A binder to this site on the glyoxalase-like domain-containing protein from Amycolatopsis sp. CA-230715 faced a mixed chemical problem. Nonpolar side chains from a helix and several strands lay among charged residues and polar backbone groups. Covering a nonpolar surface generally pays, but covering a polar group strips it of water, a cost that a well-placed partner must repay.

The target sequence was: MMTPNLTIDCADPVRLAEFWREALDYQAGDTPESIVDPEGCGLRLRFQQVPEPKTVKNRMHLDLTDVGGGPGVPLAERTRRVIAKAERLVAAGATVLQVLDPPGMDFYSVVLRDPEGNEFCVK

The starting antibody Fv was: VH: QVQLVQSGAEMKKPGSSVKVSCKASGGTLGNDAVDWVRQAPGQGLEWMGGIFFSIGITKYAEKFQGRLTITADRATNTAYMELSSLRFEDTAIYYCARSKYDWFSLESEFYWGQGTLVTVSS VL: DIVMTQSPLSLPVTPGEPASISCRSNQSLPEYDGIIDLNWYLQRPGQSPQVLIYFASRRFPGVPDRFSGSGSGTDFTLKISRVEAEDVGVYYCMQDERNIYTFGPGTKVDIK

Predicted starting complex, target first:
């Protein structure tokens, strides 16, 4: 079985690793620019310095899908949990882009940017 | 189209506080951002702060940190700003502005309220 | 801290002729999502501001084709291909950096 790692190109690997460590409840890896799931289940992330800036919307993004607790949790409680996570991430350096709360649908999601503008979702 | 209606003009003394309301009609503020911008007599526009209406996350210009509180009331579809410790130089027209960004289509909507004159005098 | 400037600060115009307004930032504005978050607003006398251009170059729906925006980095331009009497007012550029906004000082456009 192949176990992939994820590399994220960025301007400041240490700062971005610190943000994502907080966002994923991960621990520091072997270097200050890497992070690991302490439970051993999640992808290892590595942050790599590159000279080029981000200039387009990313075609890949992370979904933090367990924040609300899944469809067995009432929507109101899932929403509360997603909001609480979004507040925590903004305090850590994220920016809110859009709240997705379509009428009549059983989900609540927030689209954010990390400190270097990479888009991701919390749901 | 959503229209923003603000509360009426205020006369205030130095050291007091003012609370200005911004209510949406013709639609809901829903998941939109609401920002507050002021304009002193004869001057340009100055951003003060903003709120994502339903989620309640706020941002403040450093100049107003500690004096400005922005809130949202989903039940009445109304955003508020409250500015405390008023000074003479806080005399201005205060505008609310609503924006909605759609990350999937990369499009935005923008609308401004009519403005609220706040006069600070002895 | 981003500082926005505009030139000219006052622009007398003749109806039917073109007009151009410059907006400059002290730092290069970031380009996220293939867009630059730089807007242009018009405030007509006695009125609230209204958006003309967003994302540096997109006209807001209902804004006449005579208005266009361009630029990147530190330099941005609003052009009016043929000025009409209703175009008088103060034009502001504004940048958005991580939901922190900064306005330029404004350019007052008046009929000569």
């Amino acid at each position: 079985m192949m176990t992939p790692n994820l590399t994220i190109d960025c301007a400041d690997p240490v700062r971005l690793a610190e943000f994502w460590r907080e966002a994923l409840d991960y621990q520091a890896g072997d270097t200050p620019e890497s992070i690991v799931d302490p439970e051993g289940c999640g992808l290892r992330l590595r942050f790599q310095q590159v000279p080029e800036p981000k200039t387009v919307k990313n075609r890949m993004h992370l979904d933090l899908t367990d924040v609300g607790g899944g469809p067995g949790v009432p929507l109101a409680e899932r929403t509360r949990r997603v909001i609480a996570k979004a507040e925590r991430l903004v305090a850590a350096g994220a920016t809110v882009l859009q709240v997705l709360d379509p009428p009549g649908m059983d989900f609540y999601s927030v689209v954010l940017r990390d400190p270097e503008g990479n888009e991701f979702c919390v749901k | 189209q959503v229209q923003l209606v603000q509360s009426g003009a205020e006369m205030k003394k130095p050291g007091s506080s003012v609370k200005v309301s911004c209510k949406a009609s013709g639609g809901t503020l829903g998941n939109d951002a609401v920002d507050w911008v002021r304009q002193a007599p004869g001057q340009g526009l100055e951003w003060m702060g903003g709120i994502f209406f339903s989620i309640g996350i706020t941002k403040y210009a450093e100049k107003f940190q500690g004096r400005l509180t922005i809130t949202a009331d989903r039940a009445t579809n109304t955003a508020y700003m409250e500015l405390s410790s008023l000074r003479f130089e806080d005399t201005a027209i205060y505008y609310c502005a609503r924006s909605k960004y759609d990350w999937f289509s990369l499009e935005s909507e923008f609308y401004w309220g009519q403005g609220t004159l706040v006069t600070v005098s002895s | 801290d981003i500082v926005m400037t505009q030139s000219p600060l006052s622009l007398p115009v003749t109806p039917g002729e073109p007009a151009s307004i410059s907006c400059r930032s002290n730092q290069s504005l970031p380009e996220y999502d293939g867009i630059i978050d730089l807007n242009w607003y018009l405030q007509r006398p006695g009125q609230s501001p209204q958006v003309l251009i967003y994302f540096a170059s997109r006209r807001f729906p209902g804004v006449p084709d005579r208005f266009s925006g361009s630029g990147s980095g530190t330099d941005f331009t609003l052009k009016i291909s043929r000025v009409e009497a209703e175009d008088v007012g103060v034009y502001y550029c504004m940048q958005d950096e991580r939901n922190i906004y900064t306005f330029g000082p404004g350019t007052k456009v008046d009929i000569k």

All structures and binding effects described here were computed, and none of these antibodies was made or assayed. Binder residues are labelled heavy or light, and residues without a chain label belong to the target. Numbering runs sequentially along each chain and follows no antibody scheme.

At the start, heavy Phe52, Ile55 and Ile57 in CDR-H2 covered a nonpolar patch that included target Ile83, Val90, Val96 and Val99. Heavy Trp103 in CDR-H3 lay against target Lys57, Leu97, Val111 and Glu119, while light Asp33 in CDR-L1 formed salt bridges with target Lys54 and Arg113.

The first variant combined heavy Asn31→Gln with heavy Ile55→Leu, and predicted binding was far stronger. In CDR-H1, the asparagine had hydrogen-bonded to the backbone of Val99; the longer glutamine reached the backbone of Asp101 and rested against Leu100. The leucine kept the contacts with Ile83, Val99 and Val110 and added Val96 and Tyr108, while neighboring heavy Ser54 gained a hydrogen bond to Tyr108. Moving the side-chain branch outward may have improved the fit, although neither change was tried alone. Both were carried forward.

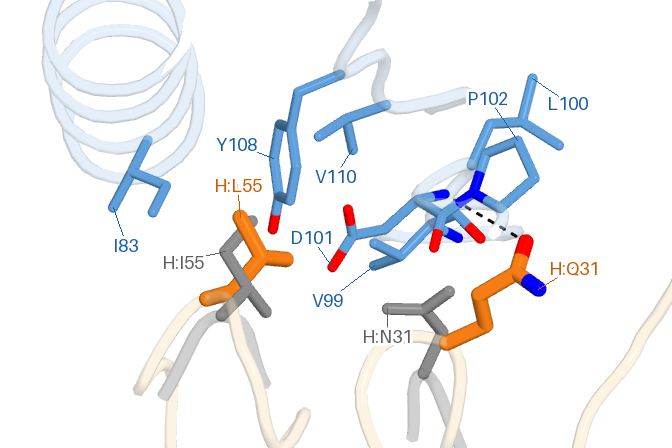
Heavy Ile55→Leu and Asn31→Gln are shown near target Ile83, Val99, Asp101 and Tyr108, with old side chains gray, new ones orange and target residues blue. Each close-up shows one of several predicted models, with close polar atoms joined by dashes; a bond that most other predictions lack is treated as absent in the text.

Heavy Ser54→Asn with light Asn99→Lys scored far below the best design so far. The new heavy-chain asparagine hydrogen-bonded to Asp101 but gave up the serine's bond and packing with Tyr108. In CDR-L3, the lysine found no lasting partner, whereas light Asn99 had bonded to the backbone of Val96. The new bond apparently could not cover these losses.

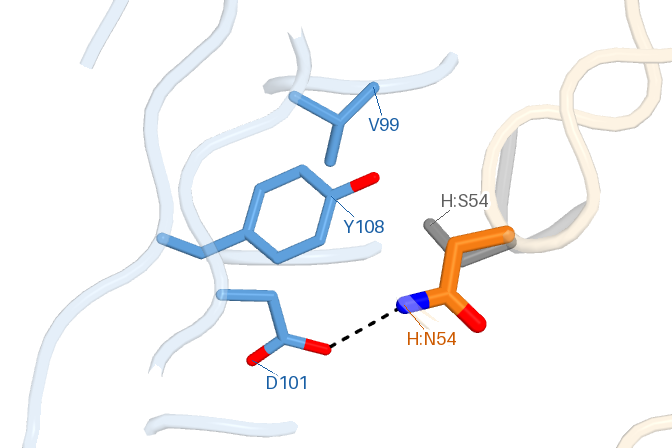
Heavy Ser54→Asn is shown with target Val99, Asp101 and Tyr108.

Heavy Gln31→Arg together with light Gly34→Val was strongly disfavored by the calculation. Arginine might seem a natural partner for Asp101, yet it touched that residue without forming a salt bridge, and the glutamine's backbone hydrogen bond and Leu100 contact disappeared. The valine leaned on Thr55, which glycine had only grazed, while light Tyr32 left Arg113. Opposite charges evidently did not guarantee a pairing.

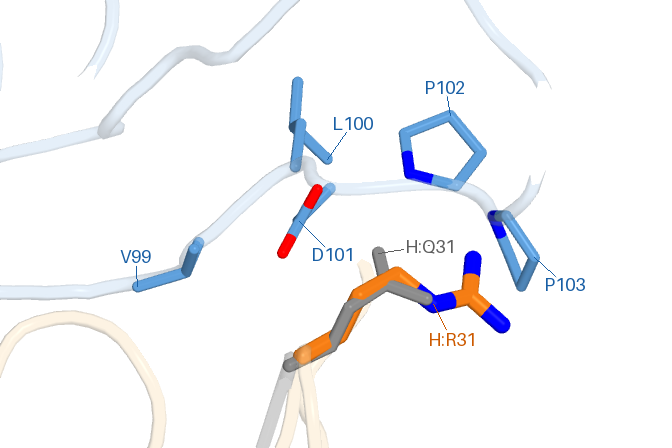
Heavy Gln31→Arg appears beside target Leu100, Asp101 and Pro102.

Light Asp33→Leu with light Asn99→Met was predicted to weaken binding. Leucine touched Val56 and Lys57 but could not replace the salt bridges to Lys54 and Arg113, and methionine lost the bond to the Val96 backbone. Both changes put nonpolar groups where polar ones had partners, which probably explains the decline.

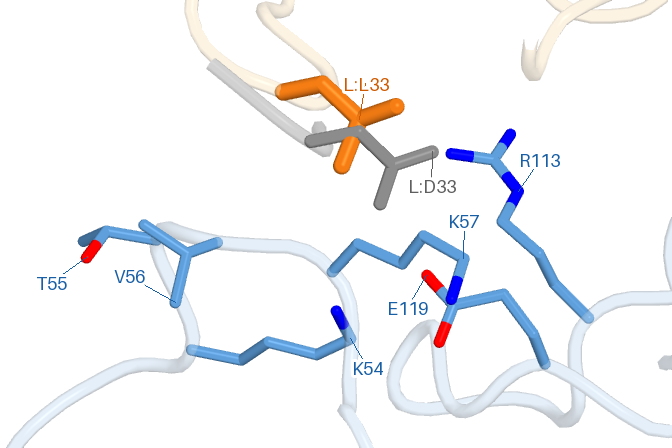
Light Asp33→Leu is shown among target Lys54, Val56, Lys57 and Arg113.

With heavy Ser54→Pro and light Gly34→Ser, the design scored far below the best so far. The calculation could not place this antibody reliably, so its contacts offered no explanation. In general, proline lacks serine's hydroxyl and restricts a loop's backbone, and replacing glycine also removes flexibility.

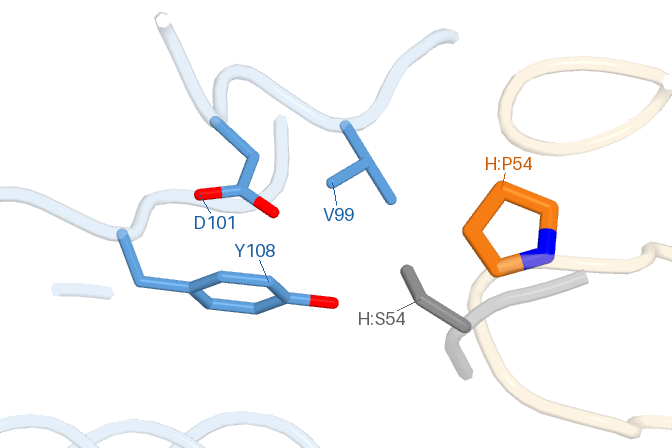
Heavy Ser54→Pro is drawn with target Val99, Asp101 and Tyr108.

Heavy Leu55→Val paired with light Asn99→Thr made predicted binding much weaker. The smaller valine retained Ile83 and Val99 but no longer reached Val96, Tyr108 or Val110. Threonine, though polar, did not reproduce the hydrogen bond to the Val96 backbone. At both positions, similar chemistry with less reach seemed insufficient.

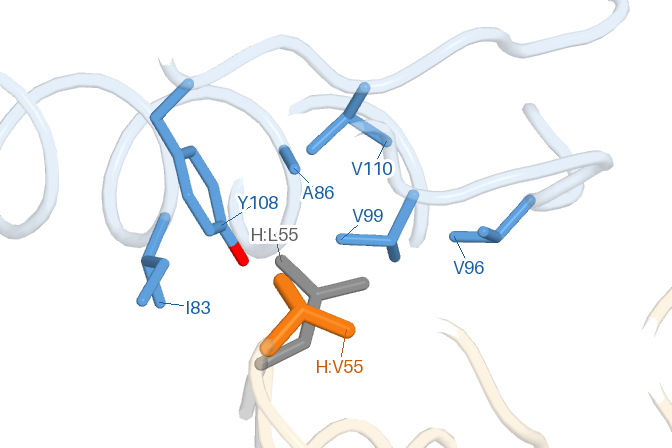
Heavy Leu55→Val is shown with target Ile83, Val96, Val99, Tyr108 and Val110.

The calculation strongly disfavored heavy Leu55→Phe combined with light Tyr32→Phe. The heavy-chain ring extended to helix residues Ala86 and Glu87 but lost Tyr108, against which heavy Ser54 also stopped packing. Without its hydroxyl, the light-chain ring touched Gly117 in place of Arg113. Broader coverage of the helix thus came with losses elsewhere, and either change could have been responsible for the result.

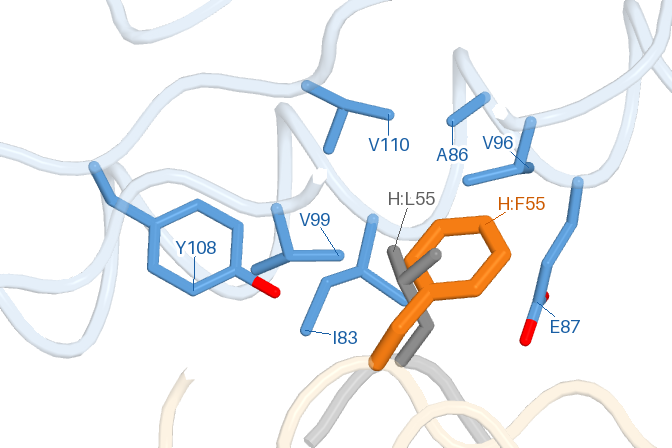
Heavy Leu55→Phe appears with target Ile83, Ala86, Glu87 and Tyr108.

Heavy Gly30→Asn, made alone, was predicted to strengthen binding. This CDR-H1 glycine had only brushed Val99 and Asp101, whereas asparagine settled against Asp101; light Tyr32 also regained Gly117. A small polar side chain plausibly suited the unused space beside an acidic loop residue. The change was kept.

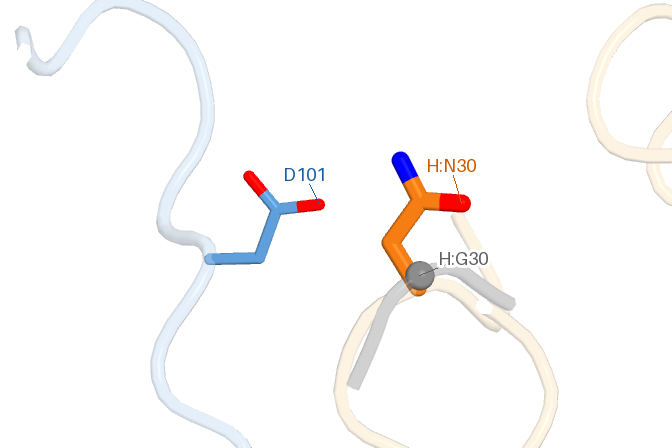
Heavy Gly30→Asn is shown beside target Asp101.

Heavy Ser105→Glu with light Ile35→His scored above the best design so far. Neither position, in CDR-H3 and CDR-L1 respectively, held a stable target contact before or after. Nearby, however, heavy Phe104 gained contact with Gln98, heavy Leu106 met Lys57, and the backbone of light Tyr32 hydrogen-bonded to Lys54, although heavy Asp102 lost its bond to Gln98. The benefit may have come indirectly through loop shape. Both changes were carried forward.

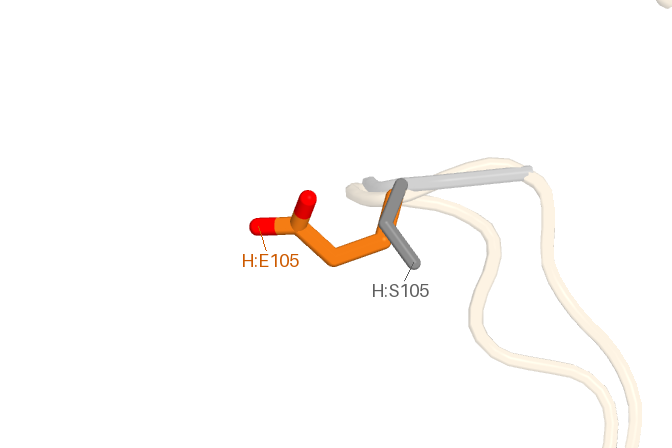
Heavy Ser105→Glu is shown with no target residue close enough to be drawn.

For heavy Trp103→Glu with light Asp33→Gln, predicted binding was far weaker. Glutamate kept contact with Lys57 and the backbone-mediated bond to Gln98, but lost the indole's packing against His61, Leu97, Val111 and Glu119. The neutral glutamine touched Lys57 and forfeited the aspartate's salt bridges. Losing a broad ring and a paired charge probably both mattered, though their shares could not be separated.

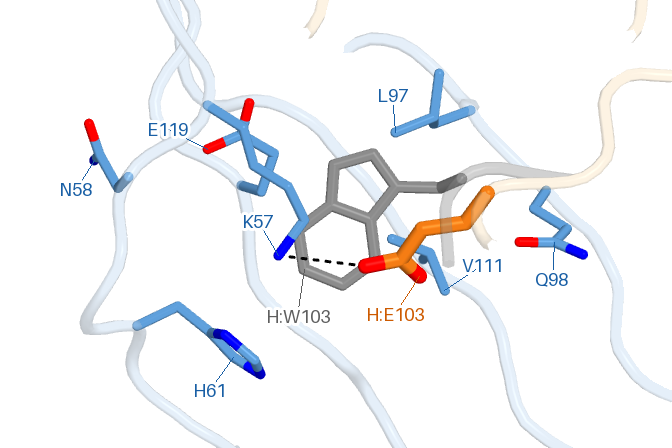
Heavy Trp103→Glu is drawn among target Lys57, His61, Leu97, Val111 and Glu119.

Heavy Leu55→Ile plus heavy Leu106→Ser was heavily disfavored by the calculation. The restored isoleucine held Val96, Val99 and Val110 but missed Ile83 and Tyr108, and the short serine hardly reached Lys57, where leucine had rested. As with valine and phenylalanine at heavy position 55, heavy Ser54 lost its packing with Tyr108, suggesting that leucine helped seat this stretch of the loop.

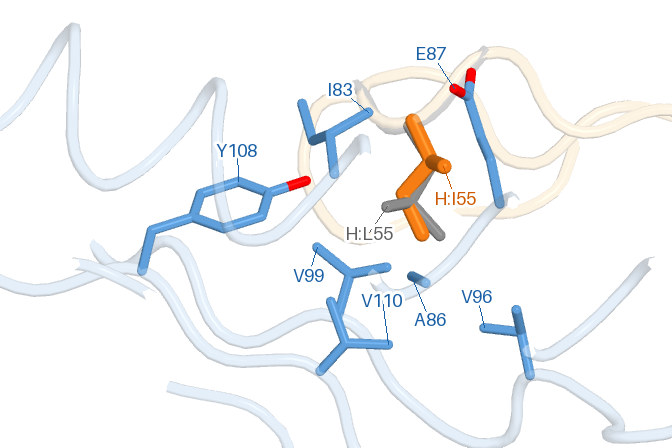
Heavy Leu55→Ile is shown with target Ile83, Val96, Val99, Tyr108 and Val110.

A variant carrying heavy Phe52→Trp and light Gly34→Arg scored below the best design so far. Tryptophan added Leu97 and Val99 to the existing Val96 contact, and arginine touched Val56 while preserving the bond between its own backbone and that of Thr55. However, light Asn99 lost its bond to Val96, and heavy Leu106 left Lys57. The added bulk may have displaced other parts of the interface.

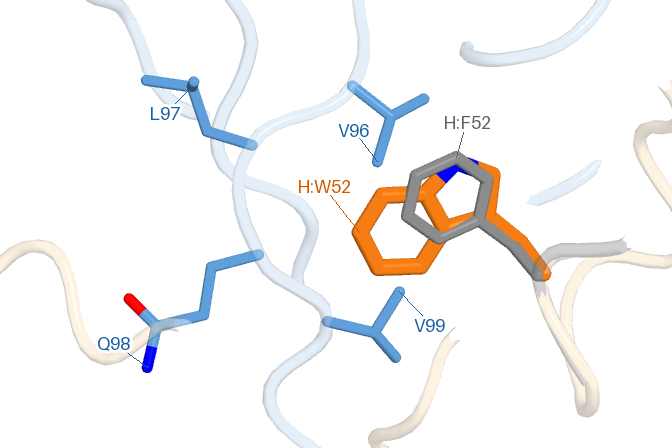
Heavy Phe52→Trp appears alongside target Val96, Leu97, Gln98 and Val99.

Light Asp33→Glu, made alone, was predicted to weaken binding. The charge was unchanged, yet glutamate lay against Lys57 and formed no salt bridge with Lys54 or Arg113. The backbone of light Tyr32 also lost hydrogen bonds to Lys54 and Val56. An extra methylene apparently moved the carboxylate out of register, so this position seemed to depend on length as well as charge.

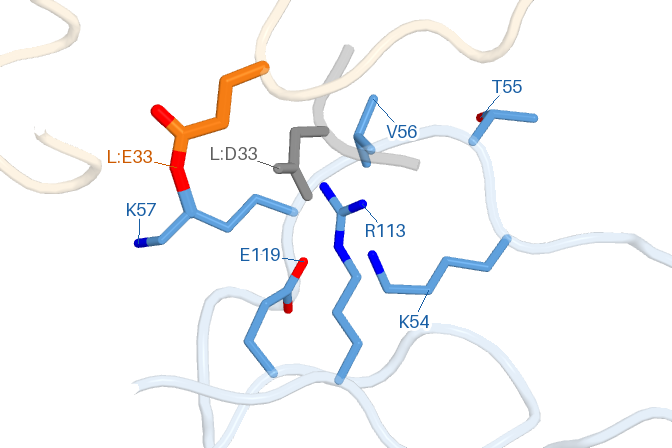
Light Asp33→Glu is shown with target Lys54, Lys57, Arg113 and Glu119.

Heavy Ser54→Ile with light Asp33→Tyr gave much weaker predicted binding. Isoleucine had no hydroxyl to offer Tyr108 and only skimmed it. The tyrosine exchanged the salt bridges for contacts with His61, Leu97, Val111 and Glu119, a surface that heavy Trp103 covered in the best design so far. Heavy Arg74, in the framework, also lost a salt bridge to Asp101. Such widespread differences suggested a shift of the whole antibody.

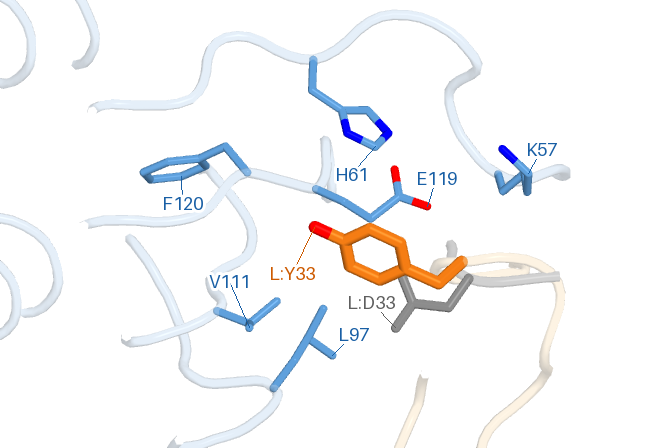
Light Asp33→Tyr is shown near target His61, Leu97, Val111 and Glu119, with the old binder laid onto the new pose.

Heavy Phe52→Lys and heavy Ile57→Phe together scored far below the best design so far. Lysine still touched Val96, and the new phenylalanine kept Ala86, Glu87 and Val90 while adding Val96, so the local contacts explained little. Placing a charge against nonpolar surface may have been costly. Elsewhere, heavy Leu55 lost Val110, heavy Phe104 lost Leu100, and the backbone of heavy Trp103 lost its bond to Lys57.

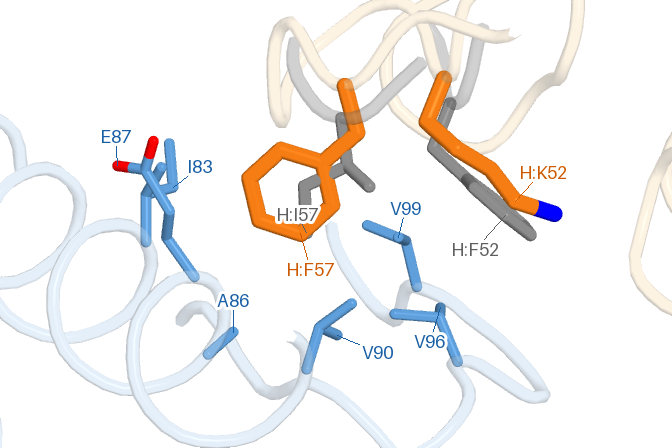
Heavy Ile57→Phe and Phe52→Lys are drawn with target Ala86, Glu87, Val90 and Val96.

The best design overall carried heavy Gly30→Asn, Asn31→Gln, Ile55→Leu and Ser105→Glu, together with light Ile35→His. It scored far above the start, and its interface was modelled with confidence.

Its sequence was: VH: QVQLVQSGAEMKKPGSSVKVSCKASGGTLNQDAVDWVRQAPGQGLEWMGGIFFSLGITKYAEKFQGRLTITADRATNTAYMELSSLRFEDTAIYYCARSKYDWFELESEFYWGQGTLVTVSS VL: DIVMTQSPLSLPVTPGEPASISCRSNQSLPEYDGHIDLNWYLQRPGQSPQVLIYFASRRFPGVPDRFSGSGSGTDFTLKISRVEAEDVGVYYCMQDERNIYTFGPGTKVDIK

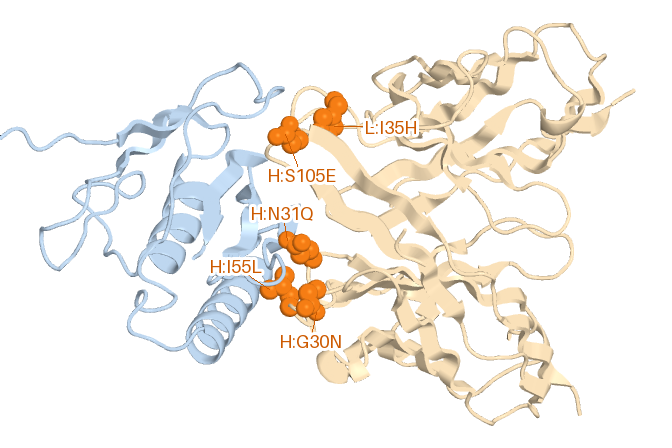
The whole final complex is shown with the target pale blue, the binder pale orange and the side chains that differ from the start as orange spheres.

Taken together, the predictions favored closely fitted nonpolar side chains on the target's helix and strands: leucine at heavy 55, flanked by heavy Phe52 and Ile57, and the broad ring of heavy Trp103 over Leu97 and Val111. Around these they favored polar groups of particular reach, namely heavy Asn30 and Gln31 at Asp101, heavy Ser54 at Tyr108, light Asn99 at the Val96 backbone, and light Asp33 at Lys54 and Arg113. Heavy Glu105 and light His35 were favored as a pair without steady contacts of their own.

The calculation disfavored variants that resized or reshaped heavy Leu55, put charge at heavy 52 or 103, replaced light Gly34, or broke the polar pairings, even when new packing appeared. Because most changes came in pairs, the most direct evidence was for asparagine over glycine at heavy 30 and for aspartate over glutamate at light 33.